Target, the twitching motility protein PilT of Endozoicomonas montiporae (possibly a single domain): MNIDKILQLLADKKGSECFFTVGIPPNLKIGKSIHNVGSTVLTSEQANQSIRAFMGEERFEQFAKNKECNYGYNLKDVGRFRISAFFQKSEPGMVIL

Starting antibody Fv: VH: EVQLVQSGAEVKKPGASVKVSCKASGYDLTSNSIYWVRQAPGQGLEWIGEIFADVDYTNFNEKFKSRATLTVDTSTSTAYLELSSLRSEDTAVYYCARTTDDDYWGQGTLVTVSS VL: DIQMTQSPSSLSASVGDRVTITCKASQNISRRVAWFQQKPGKAPKGLIRSANILESGVPSRFSGSGSGTDFTLTISSLQPEDFATYYCQQDYGFTYTFGQGTKVEIK

Predicted starting complex, target first:
């Protein structure tokens, strides 16, 4: 799962939030509505792989140790985002604004 | 320079299908959404749907959802609209477009549905 | 669906006139409105995005305003090339809706 491309879609739709949680497809909030991105339900493995690839190894290791992580992210030519990563029931997840 | 170049005019019988192409150059079609709009003769603009192929995202105007299919061929940088079960009221100019940061439109494709 | 209602449906004006076209949304859509110009036989051309941001290459005589439900497109001094049909469009939700259009004609 390429999170940068999902953020490109979020920006294109002028959405407010992007959600990554195990057990549902990634989804976007646009206005008051929630819309799934594709039909593929995120597994624990997919969420871990995608979040690790997105954060990079150093940040992910700190995230895994601390069980939470908040930082600013600038996607070139797309925009700036606020990343809130967490563990819920031992599974990683992210909310991106 | 970004260009969206569409396939040529089509004449179809009622009940047939049409597939309109939209070839992008100077633009990464796979990493951005593109949408489709039509305009019946003498009428206003009507949004059909949109596709963002890299994340398997499509969305449609409910009016077209059962009859319209949107695809992207990444190897040729070409987007496609397929509209099935054509009726005479589907006679229109069909446009592909990208309007987020800069405004890009295809030249339009006239589809005529007549018996 | 979010409905967009334009007024007027047509107007006649002279070169140099100030022209105002309005668009009303059926619900609050913040600033999520775009405006397009279309000349006969041509594809539409984007003029304004996000209610008041001019598209690249659009003359400064065009301006947009509004937030919530009421939006306007203004041409401060109409030029010969501005005789066209104008459409508003919402991009608030998952769908896009155009207004019915406003034809600006030579008086």
């Amino acid at each position: 799962m390429n999170i940068d491309k999902i953020l490109q879609l979020l920006a294109d739709k002028k959405g407010s939030e992007c959600f990554f949680t195990v057990g549902i497809p990634p989804n976007l909030k646009i206005g008051k509505s929630i819309h799934n991105v594709g039909s593929t339900v995120l597994t624990s493995e997919q969420a871990n792989q995608s979040i690790r690839a997105f954060m990079g190894e150093e940040r992910f290791e700190q995230f895994a140790k601390n069980k939470e992580c908040n930082y600013g992210y600038n996607l070139k030519d797309v925009g700036r985002f606020r990343i809130s990563a967490f563990f819920q029931k031992s599974e990683p997840g992210m909310v991106i604004l | 320079e970004v260009q969206l170049v569409q396939s040529g005019a089509e004449v179809k019988k009622p009940g047939a299908s049409v597939k309109v192409s939209c070839k992008a150059s100077g633009y990464d079609l796979t990493s951005n959404s593109i949408y489709w709009v039509r305009q019946a003769p003498g009428q206003g603009l009507e949004w059909i749907g949109e596709i963002f192929a890299d994340v398997d995202y499509t969305n449609f105007n409910e009016k077209f959802k059962s009859r319209a299919t949107l695809t992207v061929d990444t190897s040729t940088s070409t987007a496609y609209l397929e509209l099935s079960s054509l009726r005479s009221e589907d006679t229109a100019v069909y446009y592909c477009a990208r309007t987020t940061d800069d405004d890009y439109w295809g030249q339009g494709t006239l589809v005529t549905v007549s018996s | 669906d979010i409905q967009m209602t334009q007024s007027p449906s047509s107007l006649s004006a002279s070169v140099g006139d100030r022209v105002t076209i309005t668009c009303k949304a059926s619900q609050n859509i913040s600033r999520r409105v775009a405006w397009f110009q279309q000349k006969p036989g041509k594809a539409p051309k984007g003029l304004i995005r996000s209610a008041n941001i001019l598209e690249s290459g659009v003359p400064s005589r065009f301006s947009g305003s509004g937030s919530g439900t009421d939006f306007t497109l203004t041409i401060s001094s109409l030029q010969p090339e501005d005789f066209a049909t104008y459409y508003c469009q919402q991009d608030y939700g998952f769908t896009y809706t155009f207004g019915q259009g406003t034809k600006v004609e030579i008086k």

The site spans a target helix bearing Lys5, Leu9, Asp12 and Lys13, the adjoining Lys14, and strands and loops from Ile30 to Ser39. Numbering runs sequentially along each chain. Antibody residues are marked heavy or light, and unmarked ones are the target's. All structures and binding effects here come from computation, not measurement. Each variant is compared with the template, the best design so far.

Problem: What does light R32A + D91N do in CDR-L1 and CDR-L3?

Solution: The variant is predicted to bind worse. Light Arg32 hydrogen-bonds to the Lys13 backbone in the template, which alanine's side chain cannot do, while light Asp91 has no steady contact. No reliable pose emerges, leaving the cause uncertain.

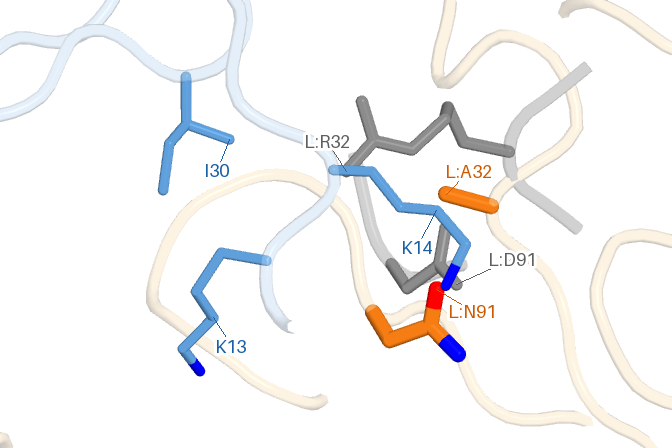
Light R32A + D91N near Lys13, Lys14 and Ile30, with old side chains gray, new ones orange and target residues blue. The close-ups each come from a single predicted structure, whose polar contacts are dashed; the text follows the consensus of the predictions, so the two can differ.

Problem: What about heavy S33L + T100S, in CDR-H1 and CDR-H3?

Solution: Predicted affinity increases greatly, and this becomes the template. Heavy Ser33's hydrogen bonds to Asp12 give way to leucine packing against Asp12 and Lys13. Heavy position 100 only grazes Asp12 either way. Leucine may suit the carbon stems of these charged residues, though neither swap is tested alone.

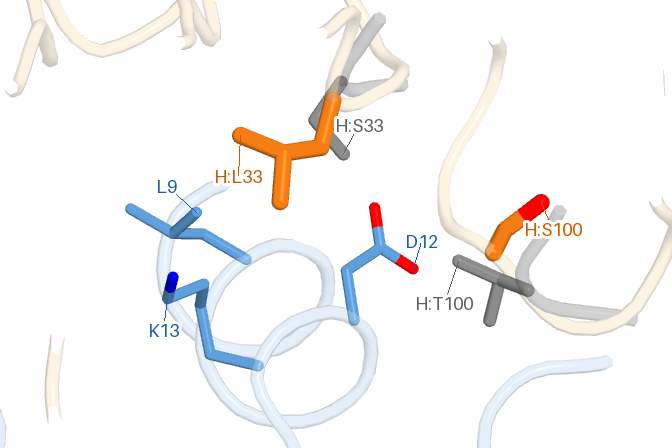
Heavy S33L + T100S beside Leu9, Asp12 and Lys13.

Problem: How does heavy D54N + light Y96V fare?

Solution: It is predicted to bind far worse. Asparagine cannot keep heavy Asp54's salt bridge from CDR-H2 to Lys5, nor valine light Tyr96's hydrogen bond to Lys13. Without a dependable pose, we cannot apportion the loss.

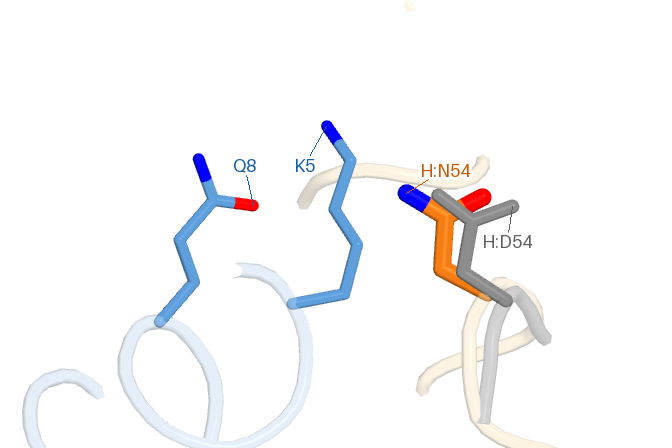
Heavy D54N near Lys5 and Gln8.

Problem: Suppose CDR-H1 takes heavy S31L + L33K?

Solution: Predicted affinity decreases sharply. In the template, heavy Ser31 hydrogen-bonds to Lys5 and heavy Leu33 lies against Asp12 and Lys13. Losing the hydroxyl or placing a positive charge near Lys13 could hurt, but the variant's pose is too uncertain to tell.

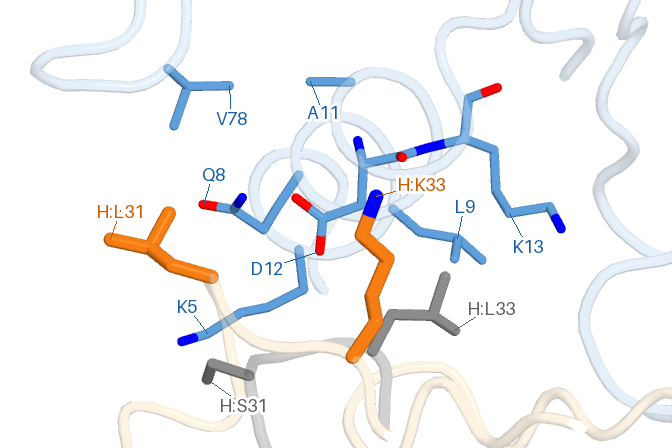
Heavy S31L + L33K laid onto the template's pose, near Lys5, Asp12 and Lys13.

Problem: What follows from light R32L + Y92F?

Solution: Predicted affinity is essentially unchanged, so the template stays. Light Leu32 still touches Lys14 but lacks arginine's bonds to the Lys13 and Lys14 backbone. Light Phe92 keeps tyrosine's contact with Gly31, adds a backbone hydrogen bond there and reaches Lys32. Gains and losses may cancel.

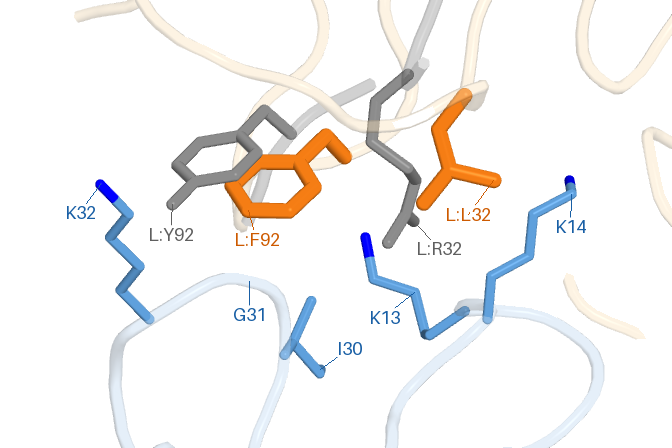
Light R32L + Y92F with Lys13, Lys14, Gly31 and Lys32.

Problem: And light R32Y + F94Y?

Solution: This variant is predicted to bind better and takes over as template. Light Tyr32 rests against Lys14 without arginine's hydrogen bonds or charge. Light Tyr94 keeps phenylalanine's contacts with Ile30 and His35, loses Leu28, Ser33 and Ile34, and gains a backbone hydrogen bond with Lys13. Either tyrosine could be responsible, and the gain comes despite heavy Asp54 losing its salt bridge.

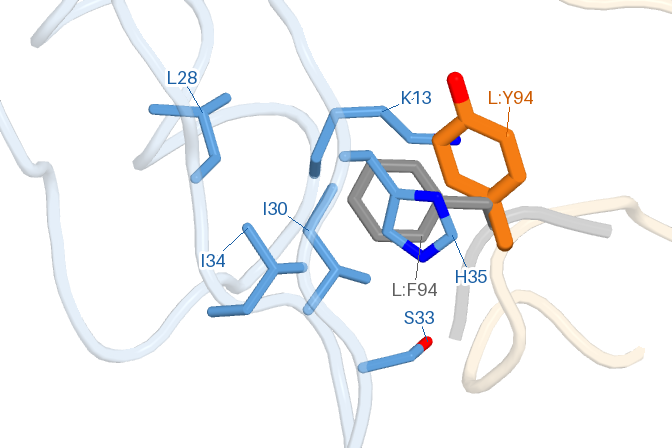
Light F94Y among Lys13, Ile30 and His35.

Problem: Where does heavy N32L + light Y94D take us?

Solution: Predicted affinity decreases. Light Asp94 still contacts Ile30 and His35 and hydrogen-bonds to Ser33 and His35, but the Lys13 bond goes. Heavy position 32 loses its faint touch on Gln8, and heavy Ser31 leaves Lys5. A small, charged group may be a poor substitute for a ring beside greasy Ile30.

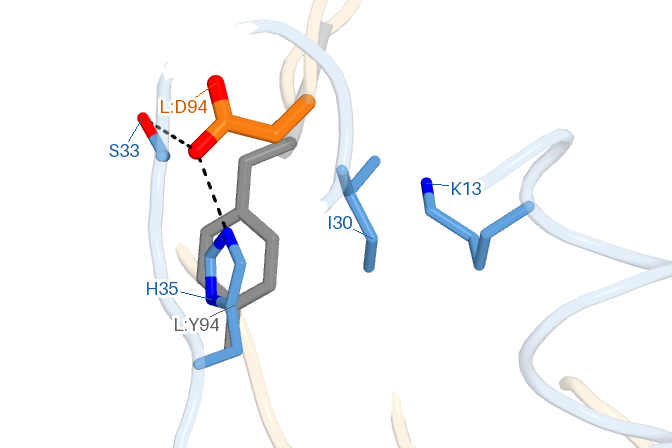
Light Y94D with Lys13, Ile30, Ser33 and His35.

Problem: What is the effect of heavy L33Q + D56H?

Solution: The pair is predicted to bind much worse. Heavy Gln33 touches Asp12 but no longer Lys13. Heavy His56 retains the backbone bond to Gly38 without aspartate's packing there. Heavy Ser31 also leaves Lys5, and heavy Glu50 stops packing against Lys13. Poorer nonpolar cover of the helix is a plausible cause.

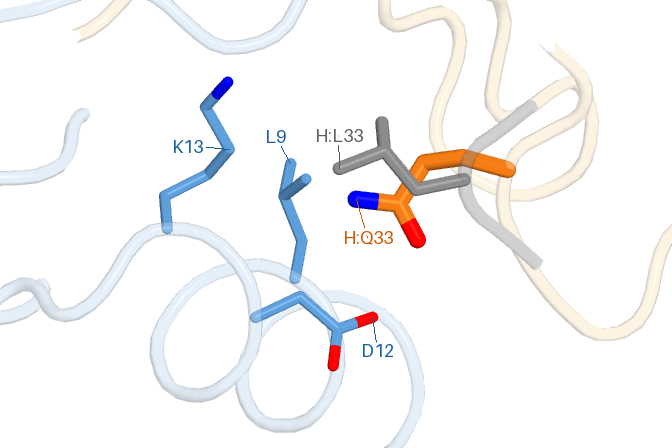
Heavy L33Q beside Leu9, Asp12 and Lys13.

Problem: How about heavy S100T + light Y96V?

Solution: Predicted affinity increases, and both swaps enter the template. Heavy Thr100 grazes Asp12 as serine does, while light Val96 gives up the Lys13 hydrogen bond. The benefit may be indirect: salt bridges return from heavy Asp54 to Lys5 and heavy Arg98 to Asp12, although heavy Asp101 now sits near the like-charged Asp12. Valine's success here casts suspicion on heavy D54N in the earlier pairing, though that template differs.

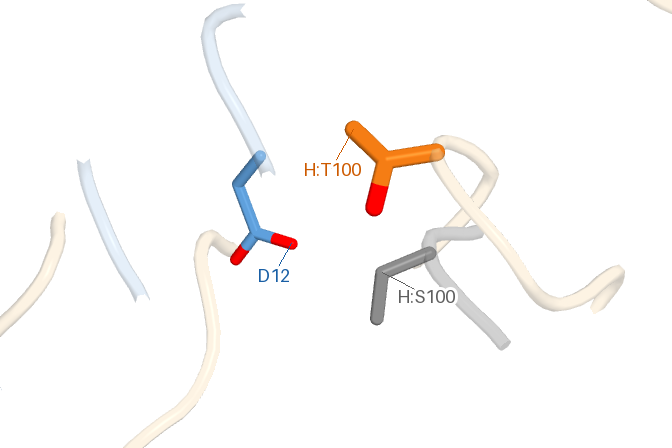
Heavy S100T next to Asp12.

Problem: What happens with heavy T30Q + T100S?

Solution: The variant is predicted to bind about as well, and is set aside. Heavy position 30 makes no steady contact, and heavy position 100 still just brushes Asp12. Heavy Ser31 gains a backbone bond with Gln8, while heavy Arg98 loses its bridge and heavy Leu33 its Lys13 contact. Threonine alone therefore seems unlikely to explain the previous gain.

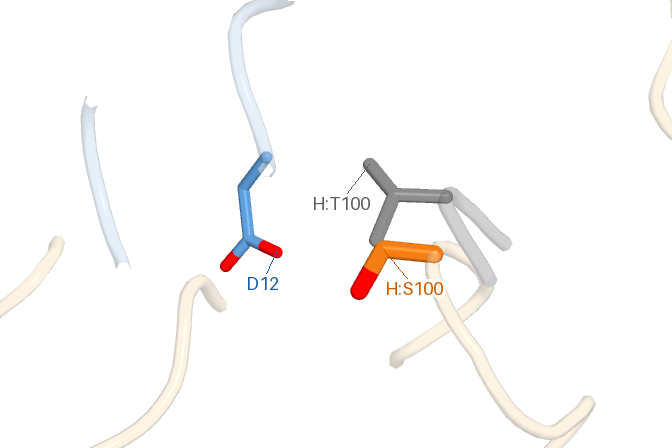
Heavy T100S next to Asp12.

Problem: What does heavy I34L + D101G bring?

Solution: Predicted affinity holds level, and the template stands. Heavy position 34 has no steady contact either way. Glycine removes heavy Asp101's charge near Asp12, but losing heavy Arg98's bridge and heavy Leu33's Lys13 contact may offset that relief.

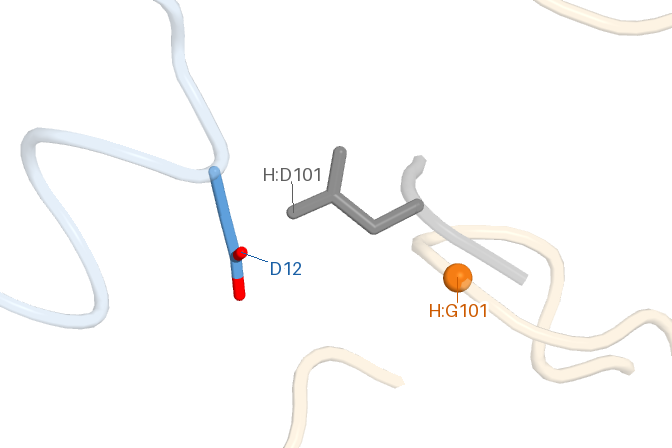
Heavy D101G near Asp12.

Problem: How does the design respond to heavy S31N + E50D?

Solution: Predicted affinity decreases steeply. Heavy Asn31 still touches Lys5 but exchanges its hydrogen bond there for a backbone bond with Gln8. Heavy Asp50, one carbon shorter than glutamate, keeps the Lys13 salt bridge but not the packing. Light Tyr94's bond with Lys13 and heavy Arg98's bridge also vanish. Reach may matter as well as charge.

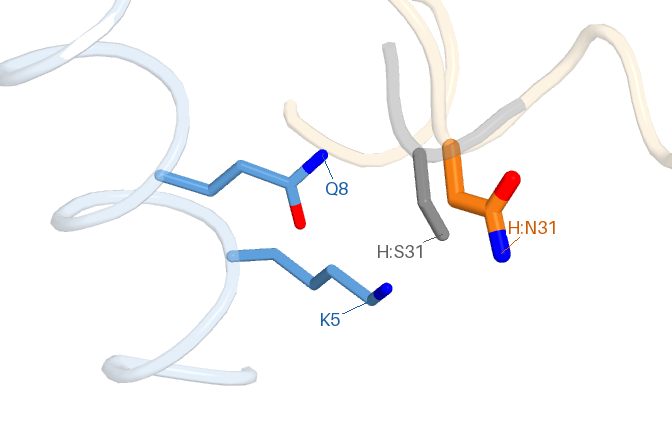
Heavy S31N with Lys5 and Gln8.

Problem: What of light G93S + T95L in CDR-L3?

Solution: Predicted binding hardly moves, so neither swap is kept. Light position 93 only skims Lys13 and Ile30 before and after, and light position 95 has no steady partner.

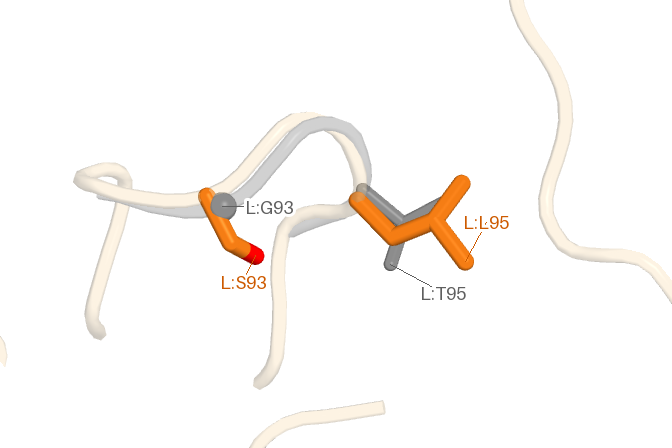
Light G93S + T95L, with no target residue close enough to draw.

Problem: And light I53T + G93S?

Solution: The variant is predicted to bind comparably, and the template remains. Light position 53, in CDR-L2, makes no steady contact with either side chain, and light Ser93 again stays peripheral.

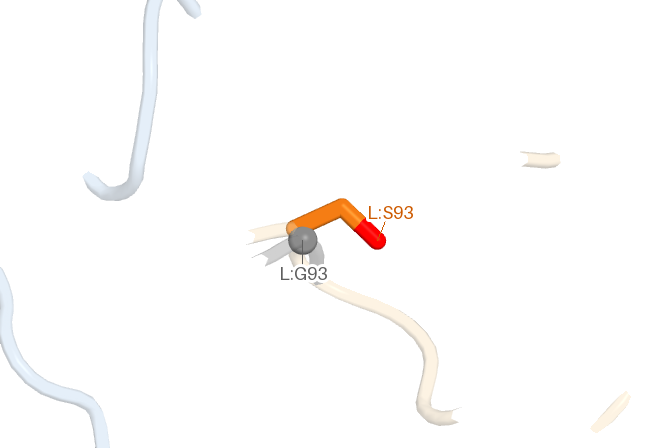
Light G93S, with no target residue near enough to show.

Problem: What comes of heavy N32Y + light D91V?

Solution: There is no clear change in predicted affinity, and the template is retained. Heavy Tyr32 brushes Gln8 instead of Asp12. Light Val91 gives up aspartate's packing and salt bridge with Lys14, and heavy Arg98's bridge goes too, while heavy Thr100 settles against Asp12. Neither bridge looks indispensable.

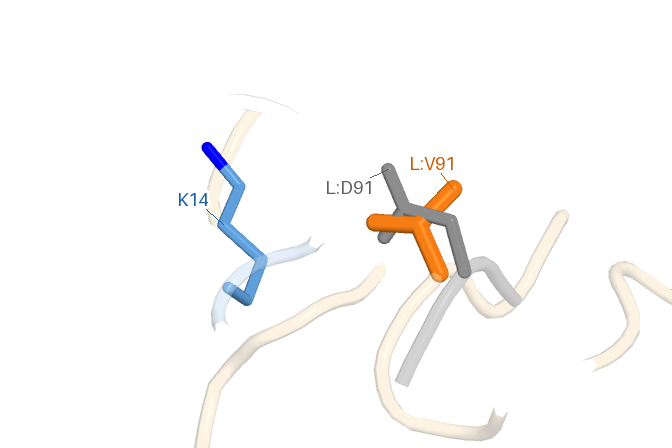
Light D91V beside Lys14.

The best design carries heavy S33L and light R32Y + F94Y + Y96V. It is predicted to bind far better than the start, with a confidently modelled interface.

Final sequence: VH: EVQLVQSGAEVKKPGASVKVSCKASGYDLTSNLIYWVRQAPGQGLEWIGEIFADVDYTNFNEKFKSRATLTVDTSTSTAYLELSSLRSEDTAVYYCARTTDDDYWGQGTLVTVSS VL: DIQMTQSPSSLSASVGDRVTITCKASQNISRYVAWFQQKPGKAPKGLIRSANILESGVPSRFSGSGSGTDFTLTISSLQPEDFATYYCQQDYGYTVTFGQGTKVEIK

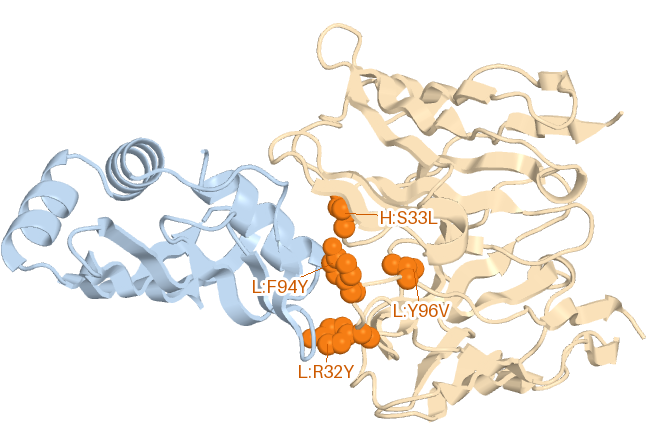
The final complex, with the target pale blue, the antibody pale orange and side chains that differ from the start as orange spheres.

So what does this target want? The predictions favor nonpolar leucine at heavy 33 against Asp12 and Lys13, flanked by a long acidic side chain at heavy 50 for Lys13. Lys5 appears to suit serine at heavy 31 and aspartate at heavy 54. Heavy Phe52, Val55 and Tyr57, never varied, cover the region around Ile6, Leu9 and Val37, while heavy Asp56 pairs with the Gly38 backbone. Tyrosines are favored at light 32, against Lys14, and light 94, against Ile30 and His35, while light 96 needs no hydrogen bond.

The predictions argue against lysine or glutamine at heavy 33, a shorter acid at heavy 50, larger residues at heavy 31, neutralizing heavy 54, alanine at light 32 and aspartate at light 94. Because the swaps come in pairs, each of these preferences remains an inference.